Side-chain replacements in a minibinder against a Cytophagales RNA-binding protein

A glycine in a tight turn between helices is the most distinctive residue of this site on an RNA-binding protein from Cytophagales. Having no side chain, it leaves the nearby backbone accessible. Every structure and every effect on binding described here was computed, not measured.

Target sequence: MLKSFNIEQKFNETNLINSWERVMGLAIAKRTTKIYIKDKKLYVHLSSAPLRHELNMSKNKILVLLAKEFGQPIVNEVILL

Starting binder, 64 residues: NPELSKLSKEQLEGIYNLLKTGKPGSSPLPFKTVNIVFEFADMYDAMGKSEQEKMIEALESLIN

Predicted structure:
């Protein structure tokens, strides 16, 4: 059970990284140093302060695009760091 | 530069502002525009000094 759960978590993280690039594009993905889900929040670490500032103004659009990509809302908030 | 001439004025201004000031200017921008702005900044950073100067001149000409 624990092994199965850990494998599913890794698969979801890989899908998250690929989906992030697909939804947001390569230049944003290149500037993403870490991305994960915890407690239904998406945490995105960005290496560019101007990019982080820009995306902070569009968090609702990010949520909508991710829900479209996965066919359901997988997170209820985006935290840009 | 032919690639620059295909861009919208919003996209050209975003690139120019990011290169000159470190910020793309007007916000919020569409994600397509955000990606294009940072993509061209990456290309600029990979250029030699002469090509960088030509790119700045082309941006200034197209924004007029």

The binder began with its third helix against the target. Along that helix, Phe31 sat in a largely hydrophobic pocket, Val34 lay beside target Ile28, Asn35 met the turn at target Gly25, and Phe38 and Asp42 flanked target Arg31. The preceding binder loop reached target Glu54 and Met57. Each step made replacements in the best design so far and was compared with it.

Step 1. Pro28Asp/Asn35Gln/Phe38Asp greatly reduced predicted binding, and no reliable pose emerged. Loop residue Pro28 had only grazed the target, but Asn35 had hydrogen-bonded to the backbone of target Ala27 and Ile28, and Phe38 had rested against target Arg31, Pro50 and Leu51. A longer amide and a charge in place of the ring may both have fitted poorly.

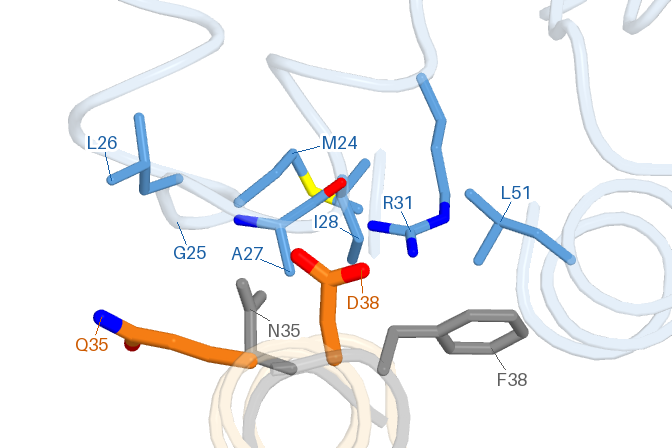
Phe38Asp and Asn35Gln laid onto the earlier pose near target Gly25, Arg31 and Leu51, with old side chains gray, new ones orange and target residues blue. In every panel, a dashed line is a polar contact in that particular model; a bond that most other predictions lack is treated as absent in the text.

Step 2. Ser5Lys/Asn64Gln improved predicted binding and was carried forward. Neither position, in the first helix or at the C-terminus, made steady contact before or after. Binder Asn35 gained a contact with target Ala27, but the interface offered no clear explanation.

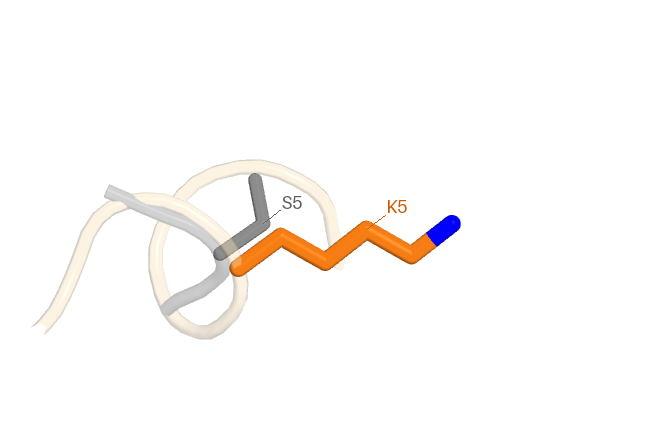
Ser5Lys, with no target residue near enough to draw.

Step 3. Pro24Asp/Pro30Ala/Phe38Gly was strongly disfavored by the calculation, which could not place the binder with confidence. The loop prolines had only brushed target Glu54 and Lys61. Replacing them probably loosened the loop, while glycine removed the ring covering target Pro50 and Leu51 and may have weakened the helix.

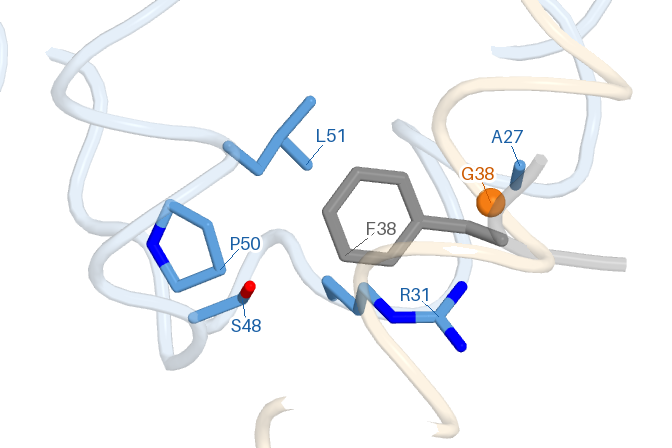
Phe38Gly near target Arg31, Pro50 and Leu51.

Step 4. Leu29Met/Val34Tyr/Glu39Thr was predicted to be highly deleterious and left the pose uncertain. Leu29 had held target Glu54 through a backbone hydrogen bond and close contact, whereas Glu39 had hardly reached target Ala27. Val34 had fitted between target Ile28 and Glu54, where tyrosine may have been too large.

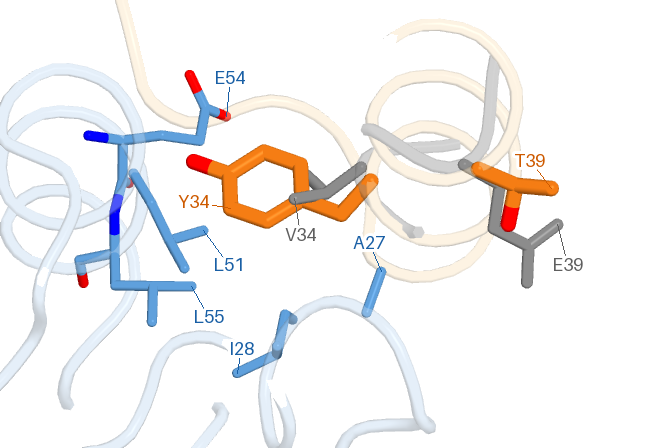
Val34Tyr and Glu39Thr laid onto the earlier pose near target Ala27, Ile28 and Glu54.

Step 5. With Pro28Glu/Phe31Trp, predicted binding was sharply reduced, despite new contacts. Glu28 gained a hydrogen bond to target Ser58 and a salt bridge to target Lys61. Trp31 kept the pocket of target Met24, Leu55, Ser58, Lys61, Ile62 and Leu65 and added Ile28. However, binder Ser27 lost its hold on target Glu54 and Met57. The larger ring or the missing proline may have strained the fit.

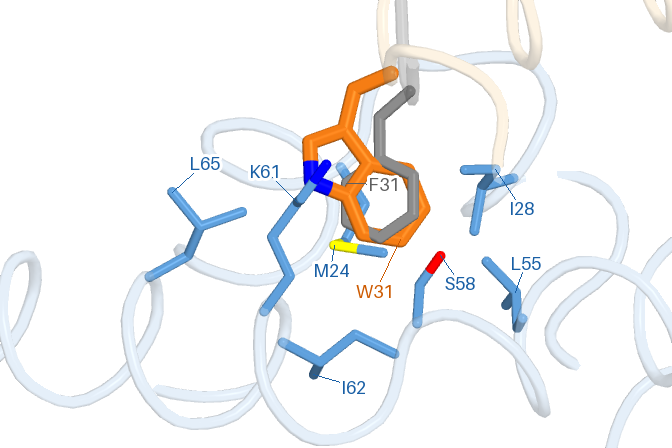
Phe31Trp among target Met24, Ile28, Leu55, Ile62 and Leu65.

Step 6. The calculation heavily disfavored Val34Ser/Glu39Lys/Asp42Leu and found no dependable pose. Serine offered target Ile28 less nonpolar surface than valine had, and leucine could not reproduce the salt bridges Asp42 now made with target Lys30 and Arg31. Lys39 also brought positive charge toward that basic patch.

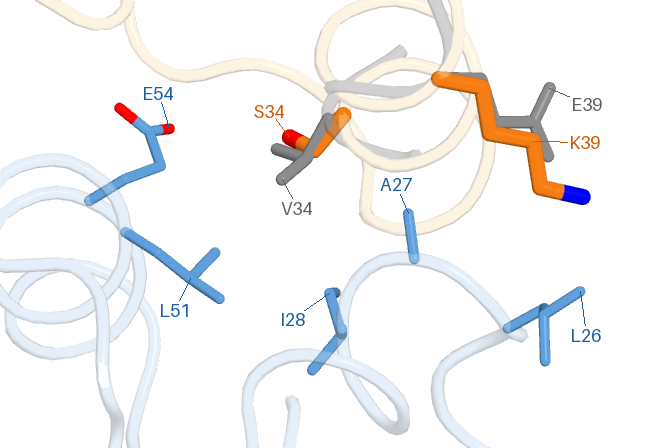
Val34Ser and Glu39Lys laid onto the earlier pose near target Ala27, Ile28 and Glu54.

Step 7. Ser27Glu/Met43Glu was predicted to be beneficial and joined the best design so far. Glu27 gave up serine's hydrogen bond to target Glu54 and only skimmed target Met57, while position 43 remained without steady contact. Elsewhere, binder Pro28 settled against target Met57, and Phe38 gained a hydrogen bond, involving backbone, with target Arg31. The benefit may therefore have been indirect.

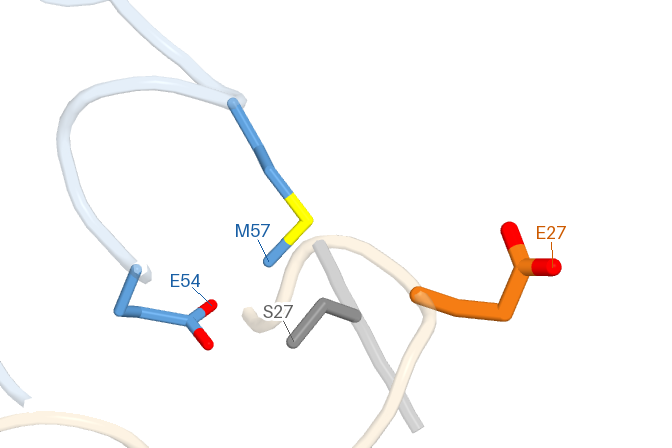
Ser27Glu beside target Glu54 and Met57.

Step 8. Phe31Val/Val34Phe/Phe38Ile greatly reduced predicted binding, with no trustworthy pose. All three helix positions stayed hydrophobic, but the rings that had filled the pocket and covered target Pro50 were gone, and a new one stood in valine's place by target Ile28. Shape probably mattered as well as hydrophobicity.

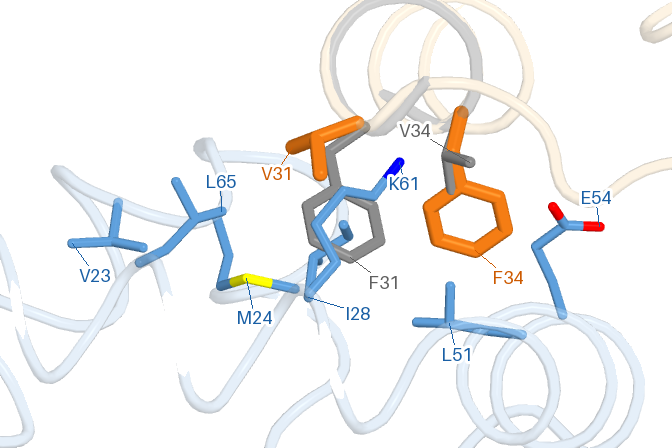
Phe31Val and Val34Phe laid onto the earlier pose near target Met24, Ile28, Glu54 and Leu65.

Step 9. Asn35Thr/Phe38Asn was strongly disfavored, and the calculation settled on no convincing pose. Asn35 had by now been hydrogen-bonding to the backbone of target Met24, Leu26, Ala27 and Ile28, a network threonine's short hydroxyl was unlikely to reproduce. Asparagine at 38 offered little to nonpolar target Pro50 and Leu51.

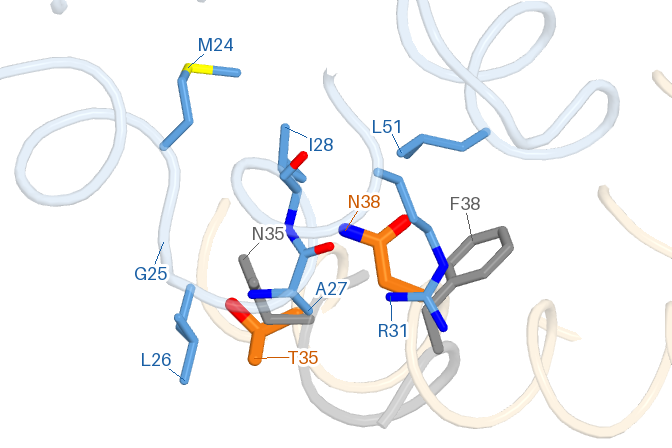
Phe38Asn and Asn35Thr near target Gly25, Ala27, Arg31 and Leu51.

Step 10. Lys23His/Val34His/Asp42Gln was predicted to be very deleterious, and the binder's placement became unreliable. Loop residue Lys23 had leaned on target His53. Histidine at 34 put a polar ring where valine had met target Ile28, and glutamine removed the charge paired with target Lys30 and Arg31. Any of these could have contributed.

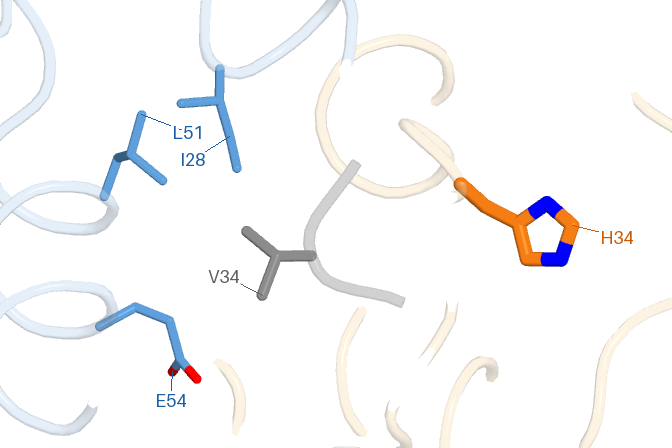
Val34His laid onto the earlier pose near target Ile28, Leu51 and Glu54.

Step 11. Predicted binding was greatly reduced by Lys23His/Phe31Tyr/Asn35Tyr, which yielded no credible pose. Besides replacing the lysine by target His53, this added a hydroxyl to the ring in the mostly nonpolar pocket. It also exchanged the compact amide at the target's Gly25 turn for a ring that was probably too bulky.

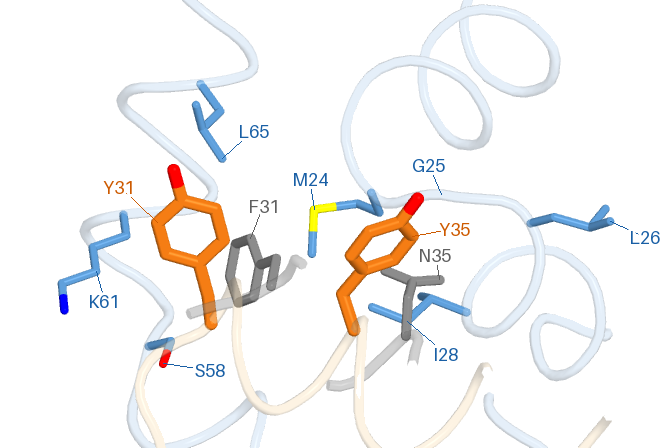
Phe31Tyr and Asn35Tyr near target Met24, Gly25, Ile28 and Leu65.

Step 12. Pro24Leu/Ser26Lys/Ser50Glu was favored by the calculation and became the best design so far. In the loop, Leu24 lay against target Glu54, which proline had only brushed, although binder Leu29 lost its own packing there. Position 26 still just grazed target Met57, and position 50, in the fourth helix, made no steady contact. Leucine's reach may have helped, but its effect was not isolated.

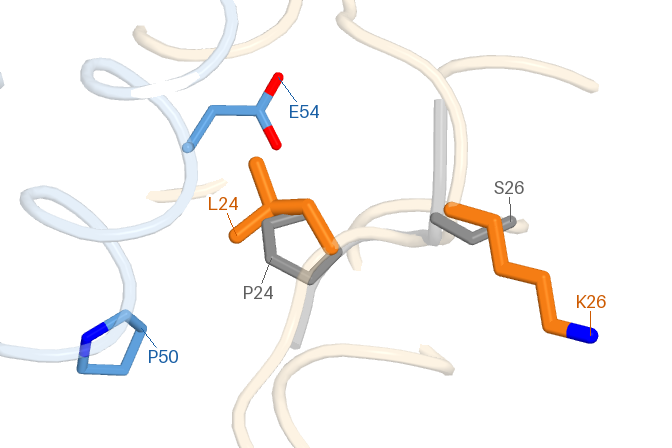
Pro24Leu and Ser26Lys near target Pro50 and Glu54.

Step 13. Glu3Ile/Pro28Lys/Asn35Asp was predicted to be strongly deleterious. Position 3 stayed off the interface, Lys28 kept proline's contact with target Met57, and binder Leu29 regained packing with target Glu54. Asp35 retained most of the backbone bonds but lost the one to target Met24, along with its packing against target Ile28. Unlike asparagine, aspartate cannot donate a side-chain hydrogen bond to a carbonyl, which may explain the loss.

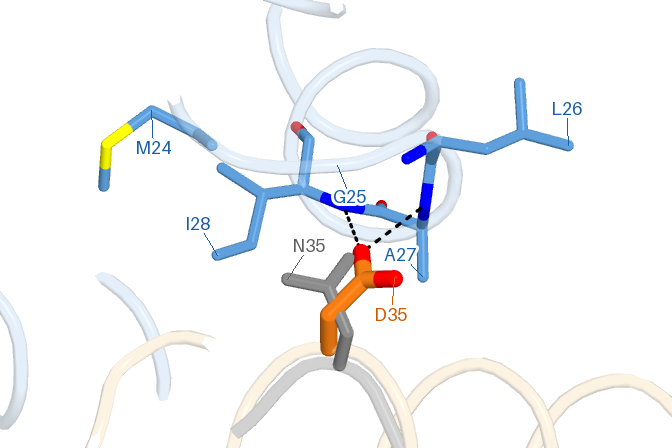
Asn35Asp at the turn spanning target Met24 to Ile28.

Step 14. Leu29Gly/Ala41Lys reduced predicted binding by a wide margin. Gly29 kept the backbone hydrogen bond to target Glu54 and added one to target Lys61, while position 41 made no steady contact in either form. The contacts did not account for the result, though glycine may have made the loop too flexible.

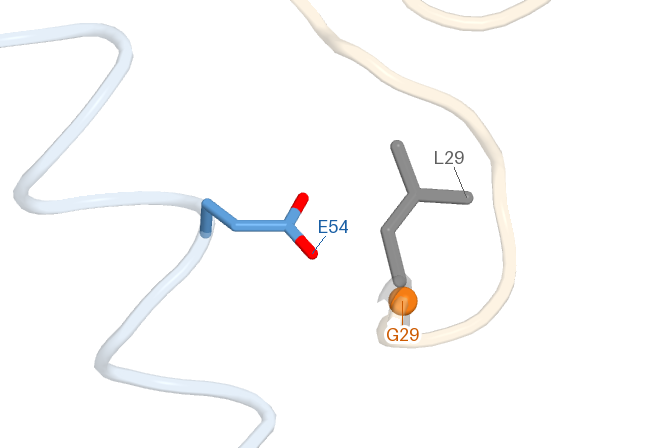
Leu29Gly beside target Glu54.

Step 15. Phe38Met/Glu39Asp left predicted binding essentially unchanged and was not adopted. Met38 preserved the ring's interactions with target Arg31 and Leu51 but lost target Pro50, which binder Leu24 now touched. Position 39 remained marginal beside target Ala27. A long, flexible, nonpolar side chain apparently could stand in for the ring.

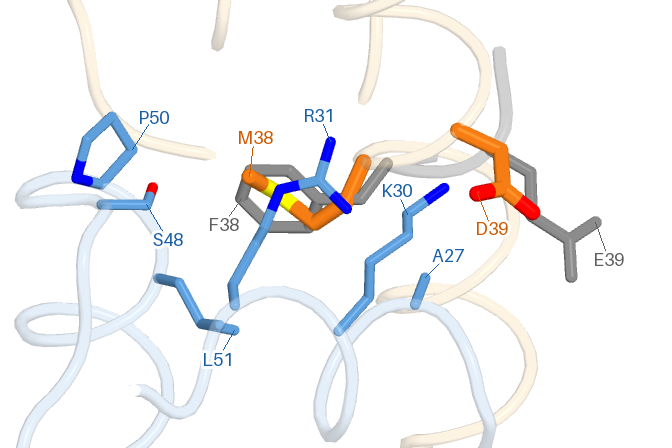
Phe38Met and Glu39Asp near target Ala27, Arg31, Pro50 and Leu51.

Step 16. The calculation strongly disfavored Lys26Thr/Phe31Ile/Asp42Asn. Thr26 grazed target Met57 as lysine had, but Ile31 reached only target Met24 and Leu65, leaving much of the pocket unfilled. Asn42 traded the salt bridges for a hydrogen bond to target Arg31, and binder Phe38 lost its hydrogen bond to that arginine. Poorer filling and lost charge pairing were both plausible causes.

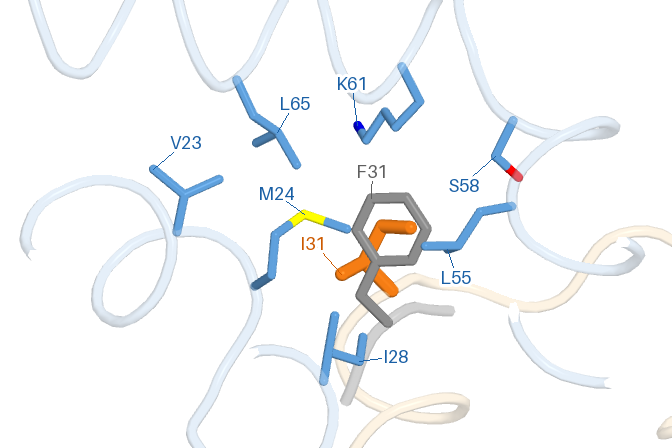
Phe31Ile in the pocket of target Met24, Leu55, Lys61 and Leu65.

Step 17. Leu18Ile/Phe38Tyr was predicted to be highly deleterious. Ile18, in the second helix, touched target Pro50 as leucine had. Tyr38 stayed against target Arg31 and Leu51 and hydrogen-bonded to target Ser48 and the Leu51 backbone, but lost the Pro50 contact and the hydrogen bond to Arg31. The new bonds may not have repaid the cost of burying a hydroxyl.

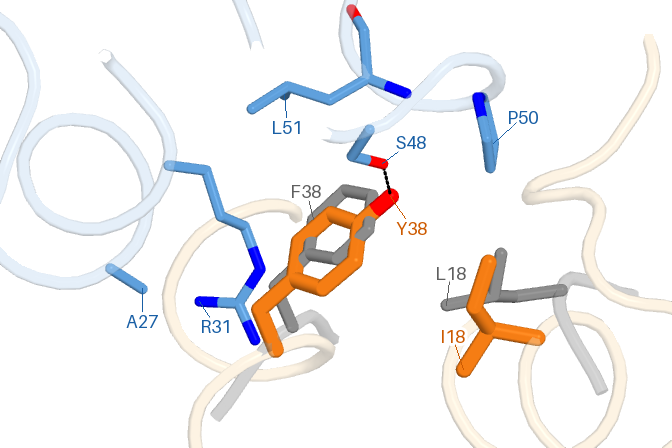
Phe38Tyr and Leu18Ile near target Arg31, Ser48, Pro50 and Leu51.

Step 18. With Leu18Ala/Lys23Asn/Phe38Tyr, predicted binding was greatly reduced. Ala18 fell short of target Pro50, and position 23 shifted from a faint contact with target His53 to one with Pro50. Tyr38 repeated its gains and losses from step 17. This cast suspicion on tyrosine, although Leu18 was replaced both times.

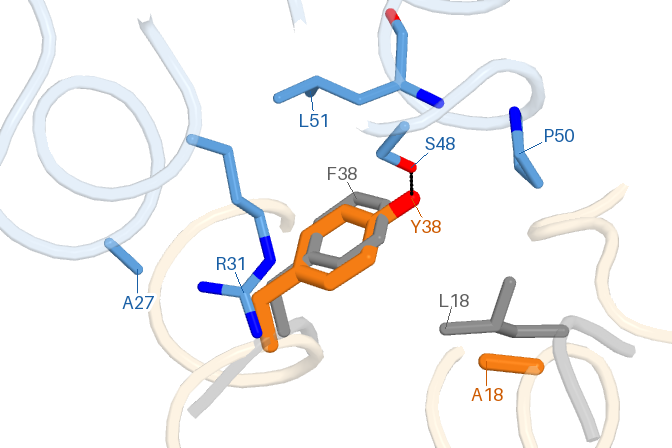
Phe38Tyr and Leu18Ala near target Arg31, Ser48, Pro50 and Leu51.

The best design overall came from step 12 and carried Ser5Lys/Pro24Leu/Ser26Lys/Ser27Glu/Met43Glu/Ser50Glu/Asn64Gln. Its predicted binding was greatly improved over the start, and its interface was modelled with confidence.

Final binder: NPELKKLSKEQLEGIYNLLKTGKLGKEPLPFKTVNIVFEFADEYDAMGKEEQEKMIEALESLIQ

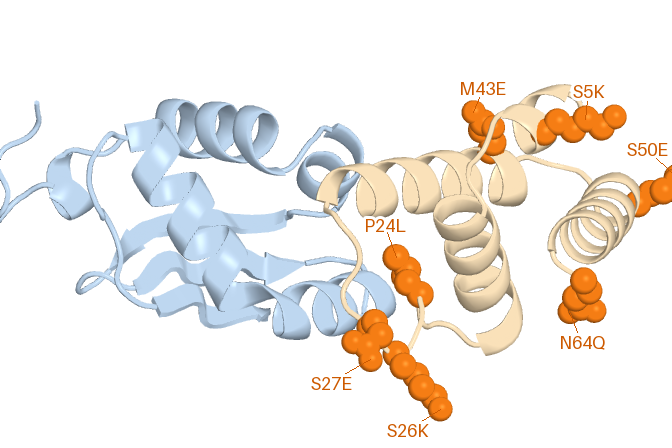
The final complex, with the target pale blue, the binder pale orange and side chains that differ from the start as orange spheres.

Because replacements always came in groups, the needs of single positions are inferences. The predictions favored keeping the contact face of the binder's third helix: phenylalanine at 31 for the pocket around target Met24, Leu55, Ile62 and Leu65; a small hydrophobic residue at 34 beside target Ile28; asparagine at 35 for the backbone around target Gly25; phenylalanine, or comparably methionine, at 38 against target Arg31 and Leu51; and aspartate at 42 for target Lys30 and Arg31. Around this core, binder Leu18 met target Pro50, Pro28 met target Met57, and Leu24 and the Leu29 backbone met target Glu54.

The predicted gains came with changes in the loop and away from the interface. The calculation disfavored variants that resized the ring at 31, put a ring or polar group at 34, altered the amide at 35, made 38 small, branched or polar, removed the charge at 42, or placed glycine at 29, even when some of them formed new hydrogen bonds.